Scientist: The target is a bacterial DUF4878 domain-containing protein, with this sequence: MKKLLLTIVAFLFVACGGSNPEDIANKFFEGVFKGKVDNVVECFEYNQYTKEVVKGKVSMMVLTASEKAKQHGGFKSVKTKLINKTENTAKATTTLIFKDGTKIDENVSLYNKDGKWFIQM
The starting minibinder is: MSEDEERLEAARRVFARMPRFIRRFRRFLMEGKMSELEDLIEESGMSEEEFLEFQRQLAFFLEKEGVEEAYEYLKRRYQ

Here is the predicted structure of the unmutated complex.
């Protein structure tokens, strides 16, 4: 019983692939700079009452990112490096890379709830 | 006129009713960091209801027009 449960849990984590803070930070910044509003919204915790507010805030972020990318010839990629991580919190630096060669570092804080990592607003 | 076109025109009318905020938002887009977005929201001076209406209309406008079209509309019409 316990051996089977441990095996299933380990397999599920590998199969899910996205349960770490670096992946959420990458998803967040890629979504923001590629204009994928729904992907960005998924990086935040919300309920039926707060979803609209989160979507509105994300829409503003996407517009800001669009202007920033235009100033640097277009968005290229992101790379995230953890600063620190506990069981329930993380801080990371994401390097935004633009087509003109500009690199901008953005700090991000994340938290874990029930095995899922979210961006700290 | 389609339902989407009527809805988009309604969003444009909401933006037109808040030209001071839209001008600040446009300037923030040109000059601000992403980390300062919450400061802009807090400093807007709009009521909670007005700001929620702005957010709702903006989200719909982006969904239907796309990021580039929405950006150019705000950039060109509100200085």
């Amino acid at each position: 019983m316990k051996k089977l449960l441990l095996t299933i849990v380990a397999f599920l984590f590998v199969a899910c692939g996205g349960s770490n803070p670096e992946d959420i930070a990458n998803k967040f910044f890629e979504g923001v700079f590629k204009g994928k509003v729904d992907n960005v919204v998924e990086c935040f915790e919300y309920n039926q009452y707060t979803k609209e507010v989160v979507k509105g805030k994300v829409s503003m972020m996407v517009l800001t990112a669009s202007e920033k990318a235009k100033q640097h010839g277009g968005f290229k990629s992101v790379k995230t490096k953890l600063i620190n991580k506990t069981e329930n919190t993380a801080k990371a630096t994401t390097t935004l890379i633009f087509k003109d060669g500009t690199k901008i570092d953005e700090n991000v804080s994340l938290y874990n709830k029930d095995g899922k990592w979210f961006i700290q607003m | 006129m389609s339902e989407d076109e009527e809805r988009l025109e309604a969003a444009r009318r909401v933006f037109a009713r808040m030209p001071r905020f839209i001008r600040r938002f446009r300037r923030f887009l040109m000059e601000g960091k992403m980390s300062e977005l919450e400061d802009l929201i807090e400093e807007s001076g709009m009521s909670e209801e007005e700001f929620l209406e702005f957010q709702r209309q903006l989200a719909f406008f982006l969904e239907k027009e796309g990021v580039e079209e929405a950006y150019e509309y705000l950039k060109r019409r509100y200085q």

Colleague: All the structures and binding effects here are computed estimates that experiments would have to confirm.

Scientist: F28A in the binder: keep or toss, binding-wise?

Colleague: Toss; predicted binding worsens. The substitution trims a large aromatic side chain in helix 2 to a methyl group. Neither this mutant nor the starting sequence settles into a reliable position on the target, so contacts cannot explain the difference.

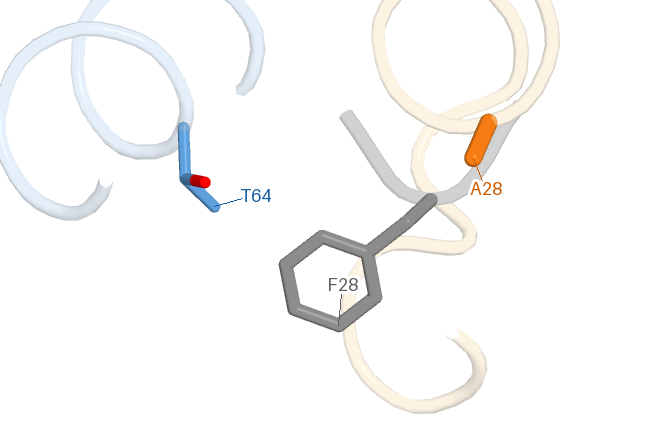
F28A near target T64, with the old side chain in gray, the new one in orange and the target in blue. Each close-up shows one of several predicted models, with close polar atoms joined by dashes; the text counts only contacts that most of the models share.

Scientist: Good or bad for binding: E38V/Y71F?

Colleague: Bad, by the prediction. Binder helix 3 loses a negative charge and helix 5 loses a hydroxyl group. There is still no trustworthy bound arrangement to interpret, and the starting sequence remains the working design.

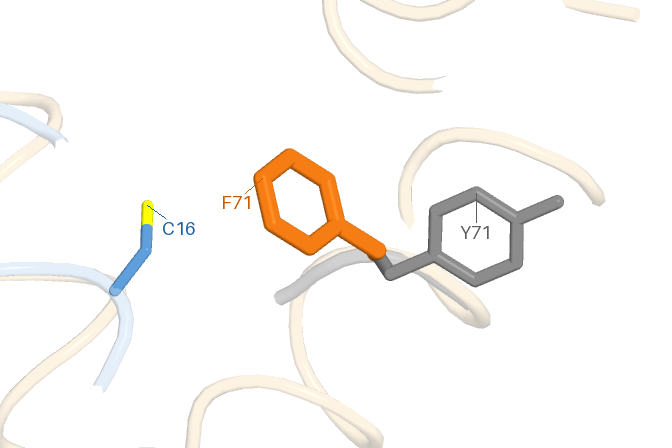
Y71F with target C16, the old binder superimposed on the new pose.

Scientist: Should I order L29V/Y71N? Does it bind better or worse than the working design?

Colleague: Far better, as modelled, and it becomes the working design. A defined interface now appears. V29, in binder helix 2, rests against target L63, T64 and E67, all in a helix. N71, in binder helix 5, touches target L63 and E67 and hydrogen-bonds to the L63 backbone. Smaller side chains may let the helices approach closely, but this mutant cannot divide the credit between the substitutions.

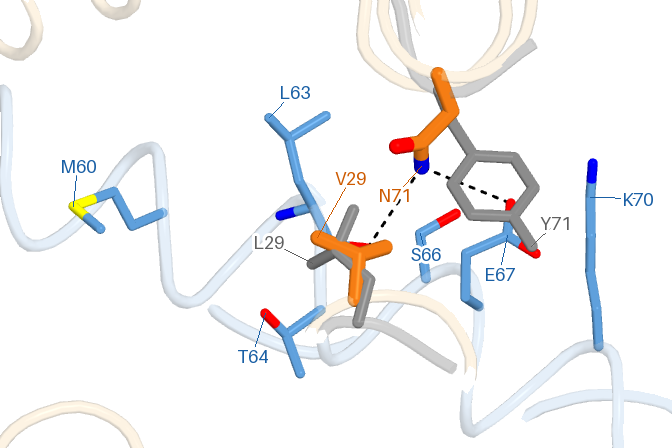
Y71N and L29V with target M60, L63, T64, S66, E67 and K70.

Scientist: Does E38D/F54L gain or lose affinity?

Colleague: It loses predicted affinity. The shorter D38 preserves the salt bridge that E38 makes with target K57. In binder helix 4, however, F54 lies against target M60, whereas L54 has no lasting contact, and binder L58 comes away from target S59. Aromatic rings pair well with methionine, so losing the ring is a plausible cause, though it is not tested alone.

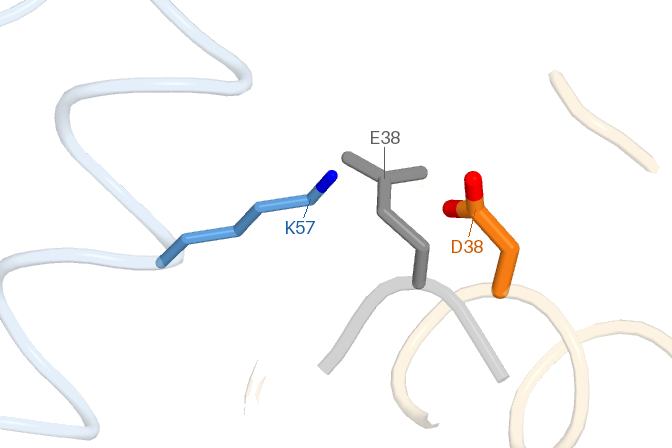
E38D with target K57, the old binder overlaid on the new pose.

Scientist: Is M34T/E38S/L62M expected to keep, gain or lose binding?

Colleague: Likely to keep it, so the working design stays. M34, in a binder loop, nestles among target V32, M61, T64 and A65, while T34 only grazes target E106. S38 gives up the bridge to target K57, and binder V29 and N71 slip from target L63 and E67, respectively. In helix 4, M62 covers target S59, V62 and L63 just as leucine does. The contacts don't explain why the losses cost so little.

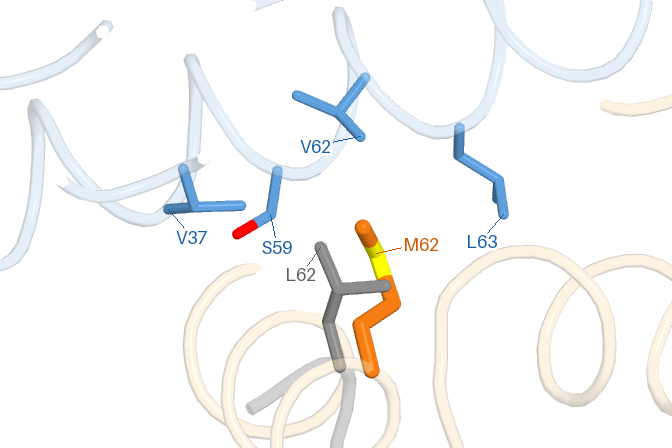
L62M with target V37, S59, V62 and L63.

Scientist: Keep or toss L62N?

Colleague: Toss; computed binding worsens. Asparagine makes a hydrogen bond to the backbone of target S59 but abandons leucine's packing against S59, V62 and L63. Binder N71 also loses touch with target E67. I infer that this largely nonpolar patch is better served by a greasy side chain than by an added polar bond.

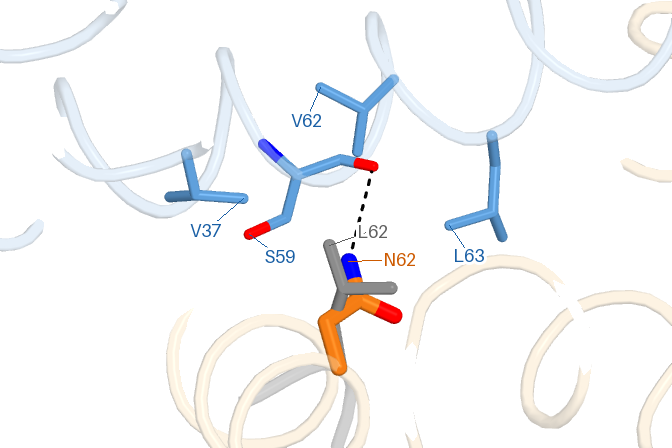
L62N with target V37, S59, V62 and L63.

Scientist: Is Q55R good or bad for binding?

Colleague: It is predicted to be bad. Q55, in binder helix 4, sits against target G56, and the longer arginine reaches M60 as well. Elsewhere, binder K75 loses a salt bridge with target E67. A positive charge may be unwelcome so near target K57, which would offset the extra reach.

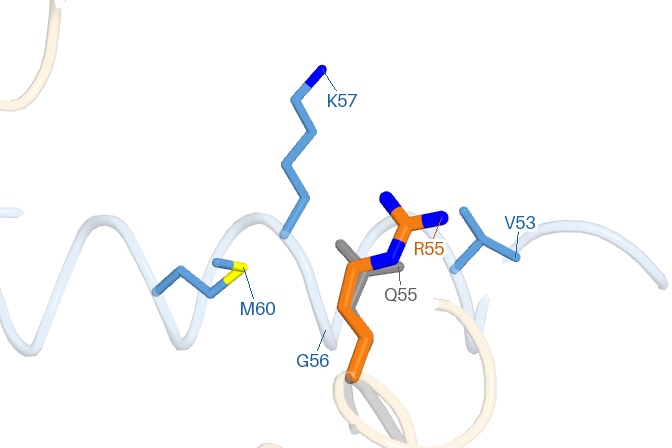
Q55R with target V53, G56, K57 and M60.

Scientist: I'm considering R24K. Would it bind better or worse?

Colleague: Neither; the prediction is about the same, and R24 stays. This helix 2 position makes no persistent contact with the target as either residue, and the positive charge is conserved, which fits a neutral result.

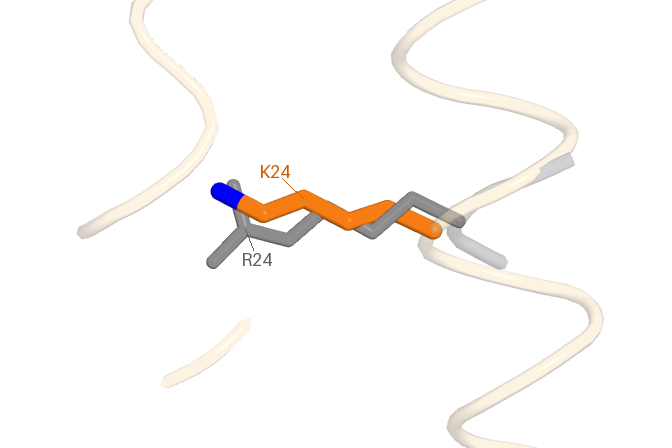
R24K, with no target residue near enough to draw.

Scientist: Explain whether G32A/L52V gains or loses affinity.

Colleague: It loses affinity in the model. Binder G32, in a loop, brushes target T64 and K68, and alanine brushes only T64. Shortening L52 in helix 4 removes its packing against target V53. Binder V29 and N71 again part from target L63 and E67, although K75 no longer sits close to the like-charged target K70. Either the lost hydrophobic reach or a stiffer loop could be responsible.

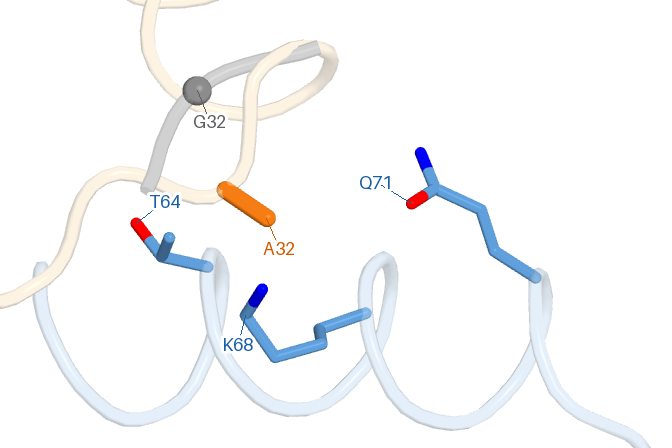
G32A with target T64, K68 and Q71.

Scientist: What should I expect for binding from G32A/L37M/E38Y?

Colleague: A likely loss. Here A32 does settle against target K68, and M37, in binder helix 3, touches target M60 as leucine does. But Y38 cannot replace the salt bridge to target K57, and binder N71 loses contact with target E67. The earlier mutant with S38 holds level without that bridge, so I hesitate to blame it. Both G32A mutants fare worse, hinting that the loop prefers glycine's flexibility, but neither isolates it.

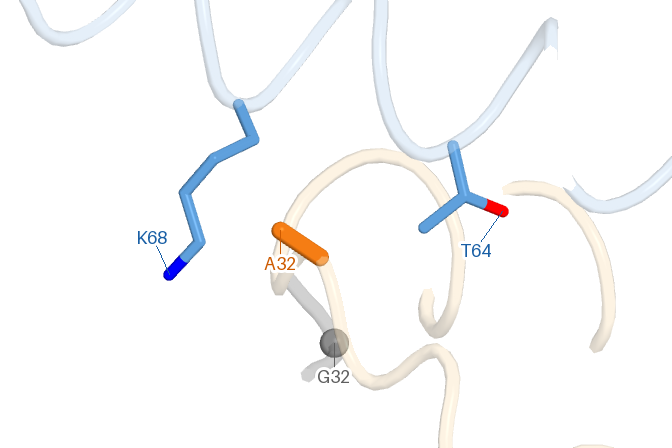
G32A with target T64 and K68.

Scientist: M18L/V67A/A70L: keep or toss?

Colleague: Keep; predicted binding improves, and this is the new working design. In binder helix 5, V67 packs against target V62, while the smaller A67 only skims V62, L63 and S66. Position 70 goes the other way, from alanine grazing target L63 to leucine packing against it. Loop position 18 has no stable target contact before or after. Binder L62 lets go of target L63, and N71 of target E67. Shifting hydrophobic bulk from 67 to 70 may improve the fit, but the gain belongs to the set.

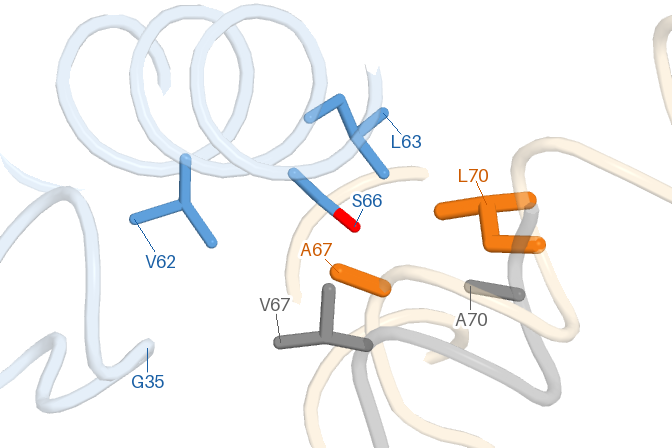
V67A and A70L with target G35, V62, L63 and S66.

Scientist: Good or bad for binding: N71Q?

Colleague: Very bad, according to the prediction. Binder N71 packs against target L63 and hydrogen-bonds to its backbone; with glutamine, no dependable bound arrangement remains. The amide is the same but sits a carbon farther out, which suggests that this site needs a precise reach.

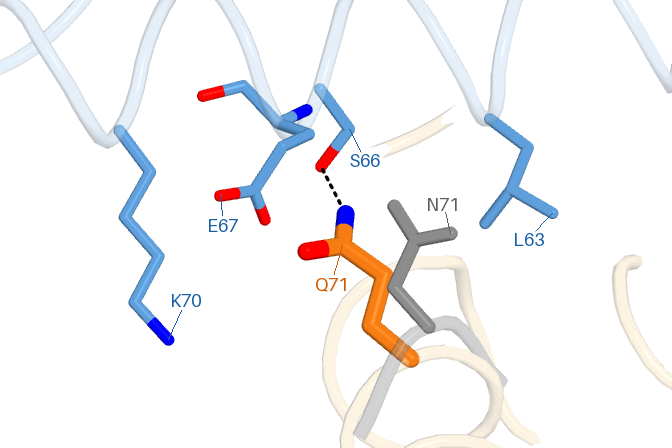
N71Q with target L63, S66, E67 and K70.

Scientist: If I order F25I, does it bind better or worse than the working design?

Colleague: Far worse, as computed. F25, in binder helix 2, lies against target M60 and L63, and with isoleucine the model cannot place the binder with confidence. Both residues are hydrophobic, so the ring's size and flat shape probably matter. Isoleucine's branching near the backbone may also suit the helix less well.

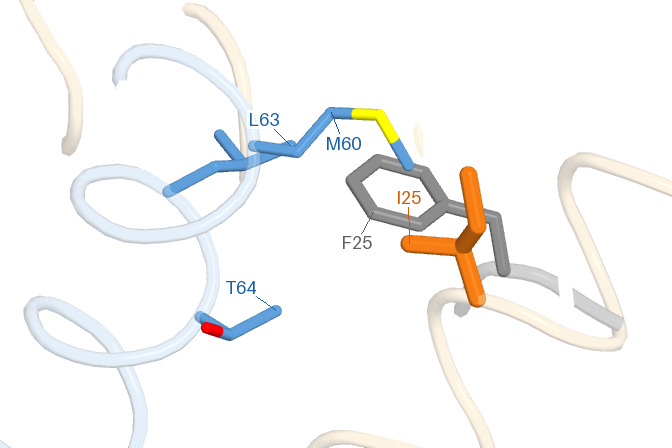
F25I with target M60, L63 and T64.

Scientist: Does N71F gain or lose affinity?

Colleague: It loses a great deal of predicted affinity, and the binder again has no reliable placement. Phenylalanine is bulky and its side chain cannot make the hydrogen bond to the target L63 backbone. Tyrosine, phenylalanine and glutamine at binder position 71 all leave the complex undefined, pointing to a need for asparagine's short polar side chain.

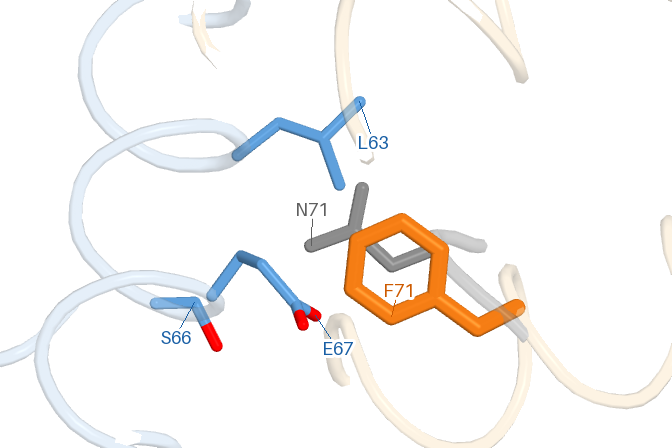
N71F with target L63, S66 and E67.

Scientist: Would L62R keep, gain or lose binding?

Colleague: It is likely to lose heavily. Binder L62 packs against target S59 and V62, whereas arginine makes only glancing contact with V37, S59, V62 and L63. Binder F51 picks up target K57, but L58 loses target S59. A charge seems poorly suited to this patch, consistent with asparagine faring worse and methionine being tolerated in a combined mutant.

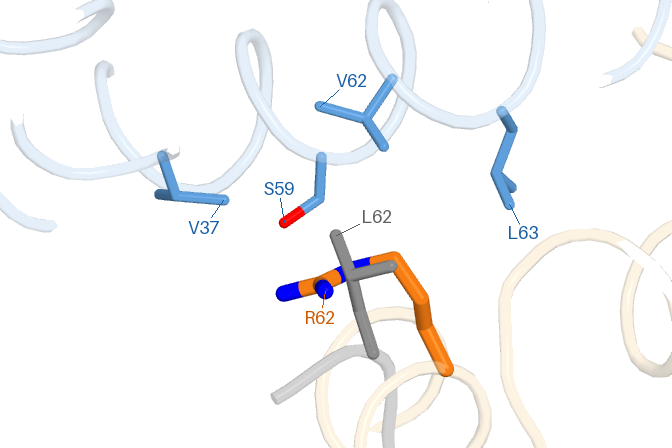
L62R with target V37, S59, V62 and L63.

Scientist: And K75R, keep or toss?

Colleague: Keep; modelled binding improves, so R75 joins the working design. Neither lysine nor arginine at this helix 5 position holds a steady target contact in this comparison, and binder E68 actually loses a salt bridge with target K70. The contacts don't account for the gain.

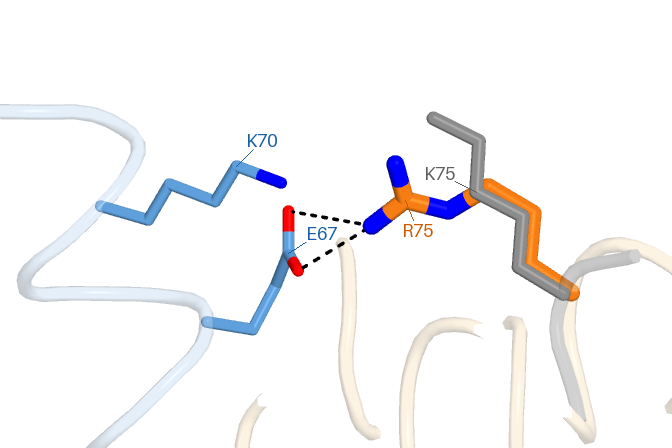
K75R with target E67 and K70.

Scientist: Is M46I good or bad for binding?

Colleague: Good, in the prediction, and it is carried forward. This binder loop position has no sustained target contact with either residue. Elsewhere, binder F21 gains packing against target M60, while I41 loses it against target K57. The branched isoleucine may subtly change how the binder's helices sit, an indirect effect I can only infer.

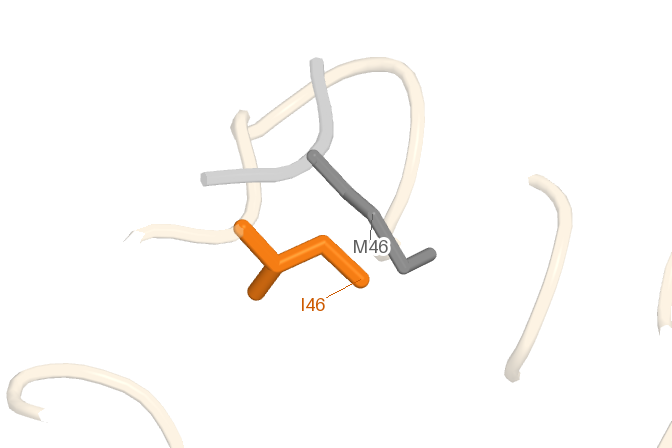
M46I, with no target residue within drawing range.

Scientist: Would L37M/E38R bind better or worse, if I order it?

Colleague: Worse; predicted binding drops, and the working design stands. Binder L37 touches target K57, M60 and M61, but methionine retains only M60. R38 reverses the charge and loses the bridge to K57, which it might repel. Binder Q55 gains target M60 and L62 gains target V37. Against that, binder F21 leaves M60, V29 leaves T64, and M30 loses a backbone hydrogen bond to target K68. Either substitution could drive this rearrangement.

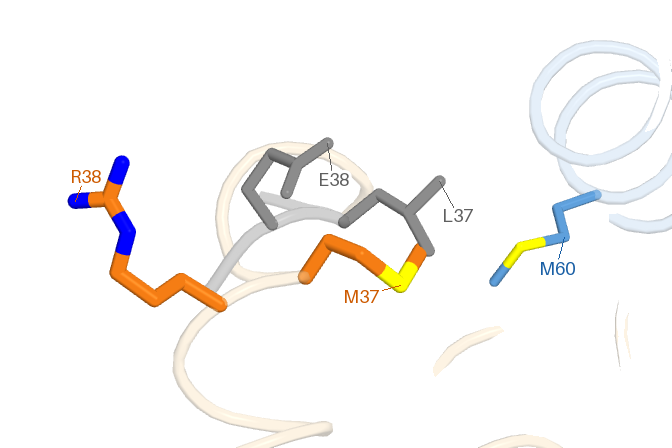
L37M/E38R with target M60, the old binder superimposed on the new pose.

Scientist: Which design comes out best overall?

Colleague: The one carrying M18L/L29V/M46I/V67A/A70L/Y71N/K75R. It is predicted to bind far better than the start, with a confidently modelled interface. Its sequence is: MSEDEERLEAARRVFARLPRFIRRFRRFVMEGKMSELEDLIEESGISEEEFLEFQRQLAFFLEKEGAEELNEYLRRRYQ

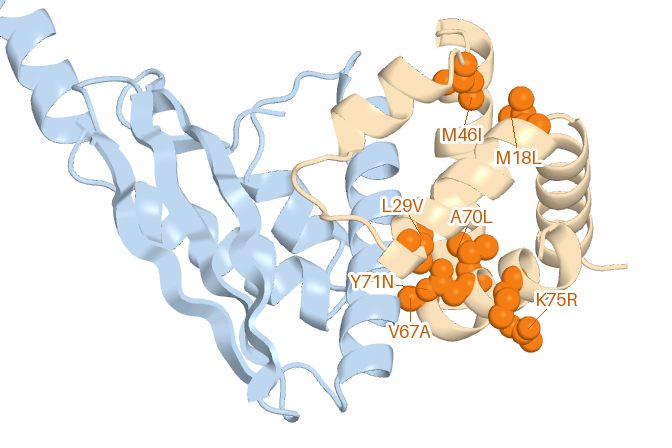
The whole final complex, with the target in pale blue, the binder in pale orange and side chains that differ from the start as orange spheres.

Scientist: So what does this target want from a binder?

Colleague: The predictions favor hydrophobic cover for the target's helical face around M60 and L63. Binder F21, F25, L37, F51, F54 and L58 gather around M60, while F25, L58 and L70 meet L63, and F28 and V29 meet T64. The clearest preferences, each tested alone, are phenylalanine at 25, asparagine at 71 to reach the L63 backbone, and a nonpolar residue such as leucine at 62. V29, A67 and L70 are supported only in combination, and I46 and R75 help without steady target contact.

Around that core, binder E38 pairs with target K57 and R56 with target E52. The binder loop at 32 to 35 hydrogen-bonds to target K68, D105 and E106, with M34 tucked against target F29, F33 and M61. These contacts are less well established as requirements, since a mutant replacing both M34 and E38 holds level.

The predictions argue against larger side chains at binder position 71, isoleucine at 25, polar or charged residues at 62 and arginine at 55. More tentatively, they favor keeping G32, L37, L52 and the rings at 28 and 54.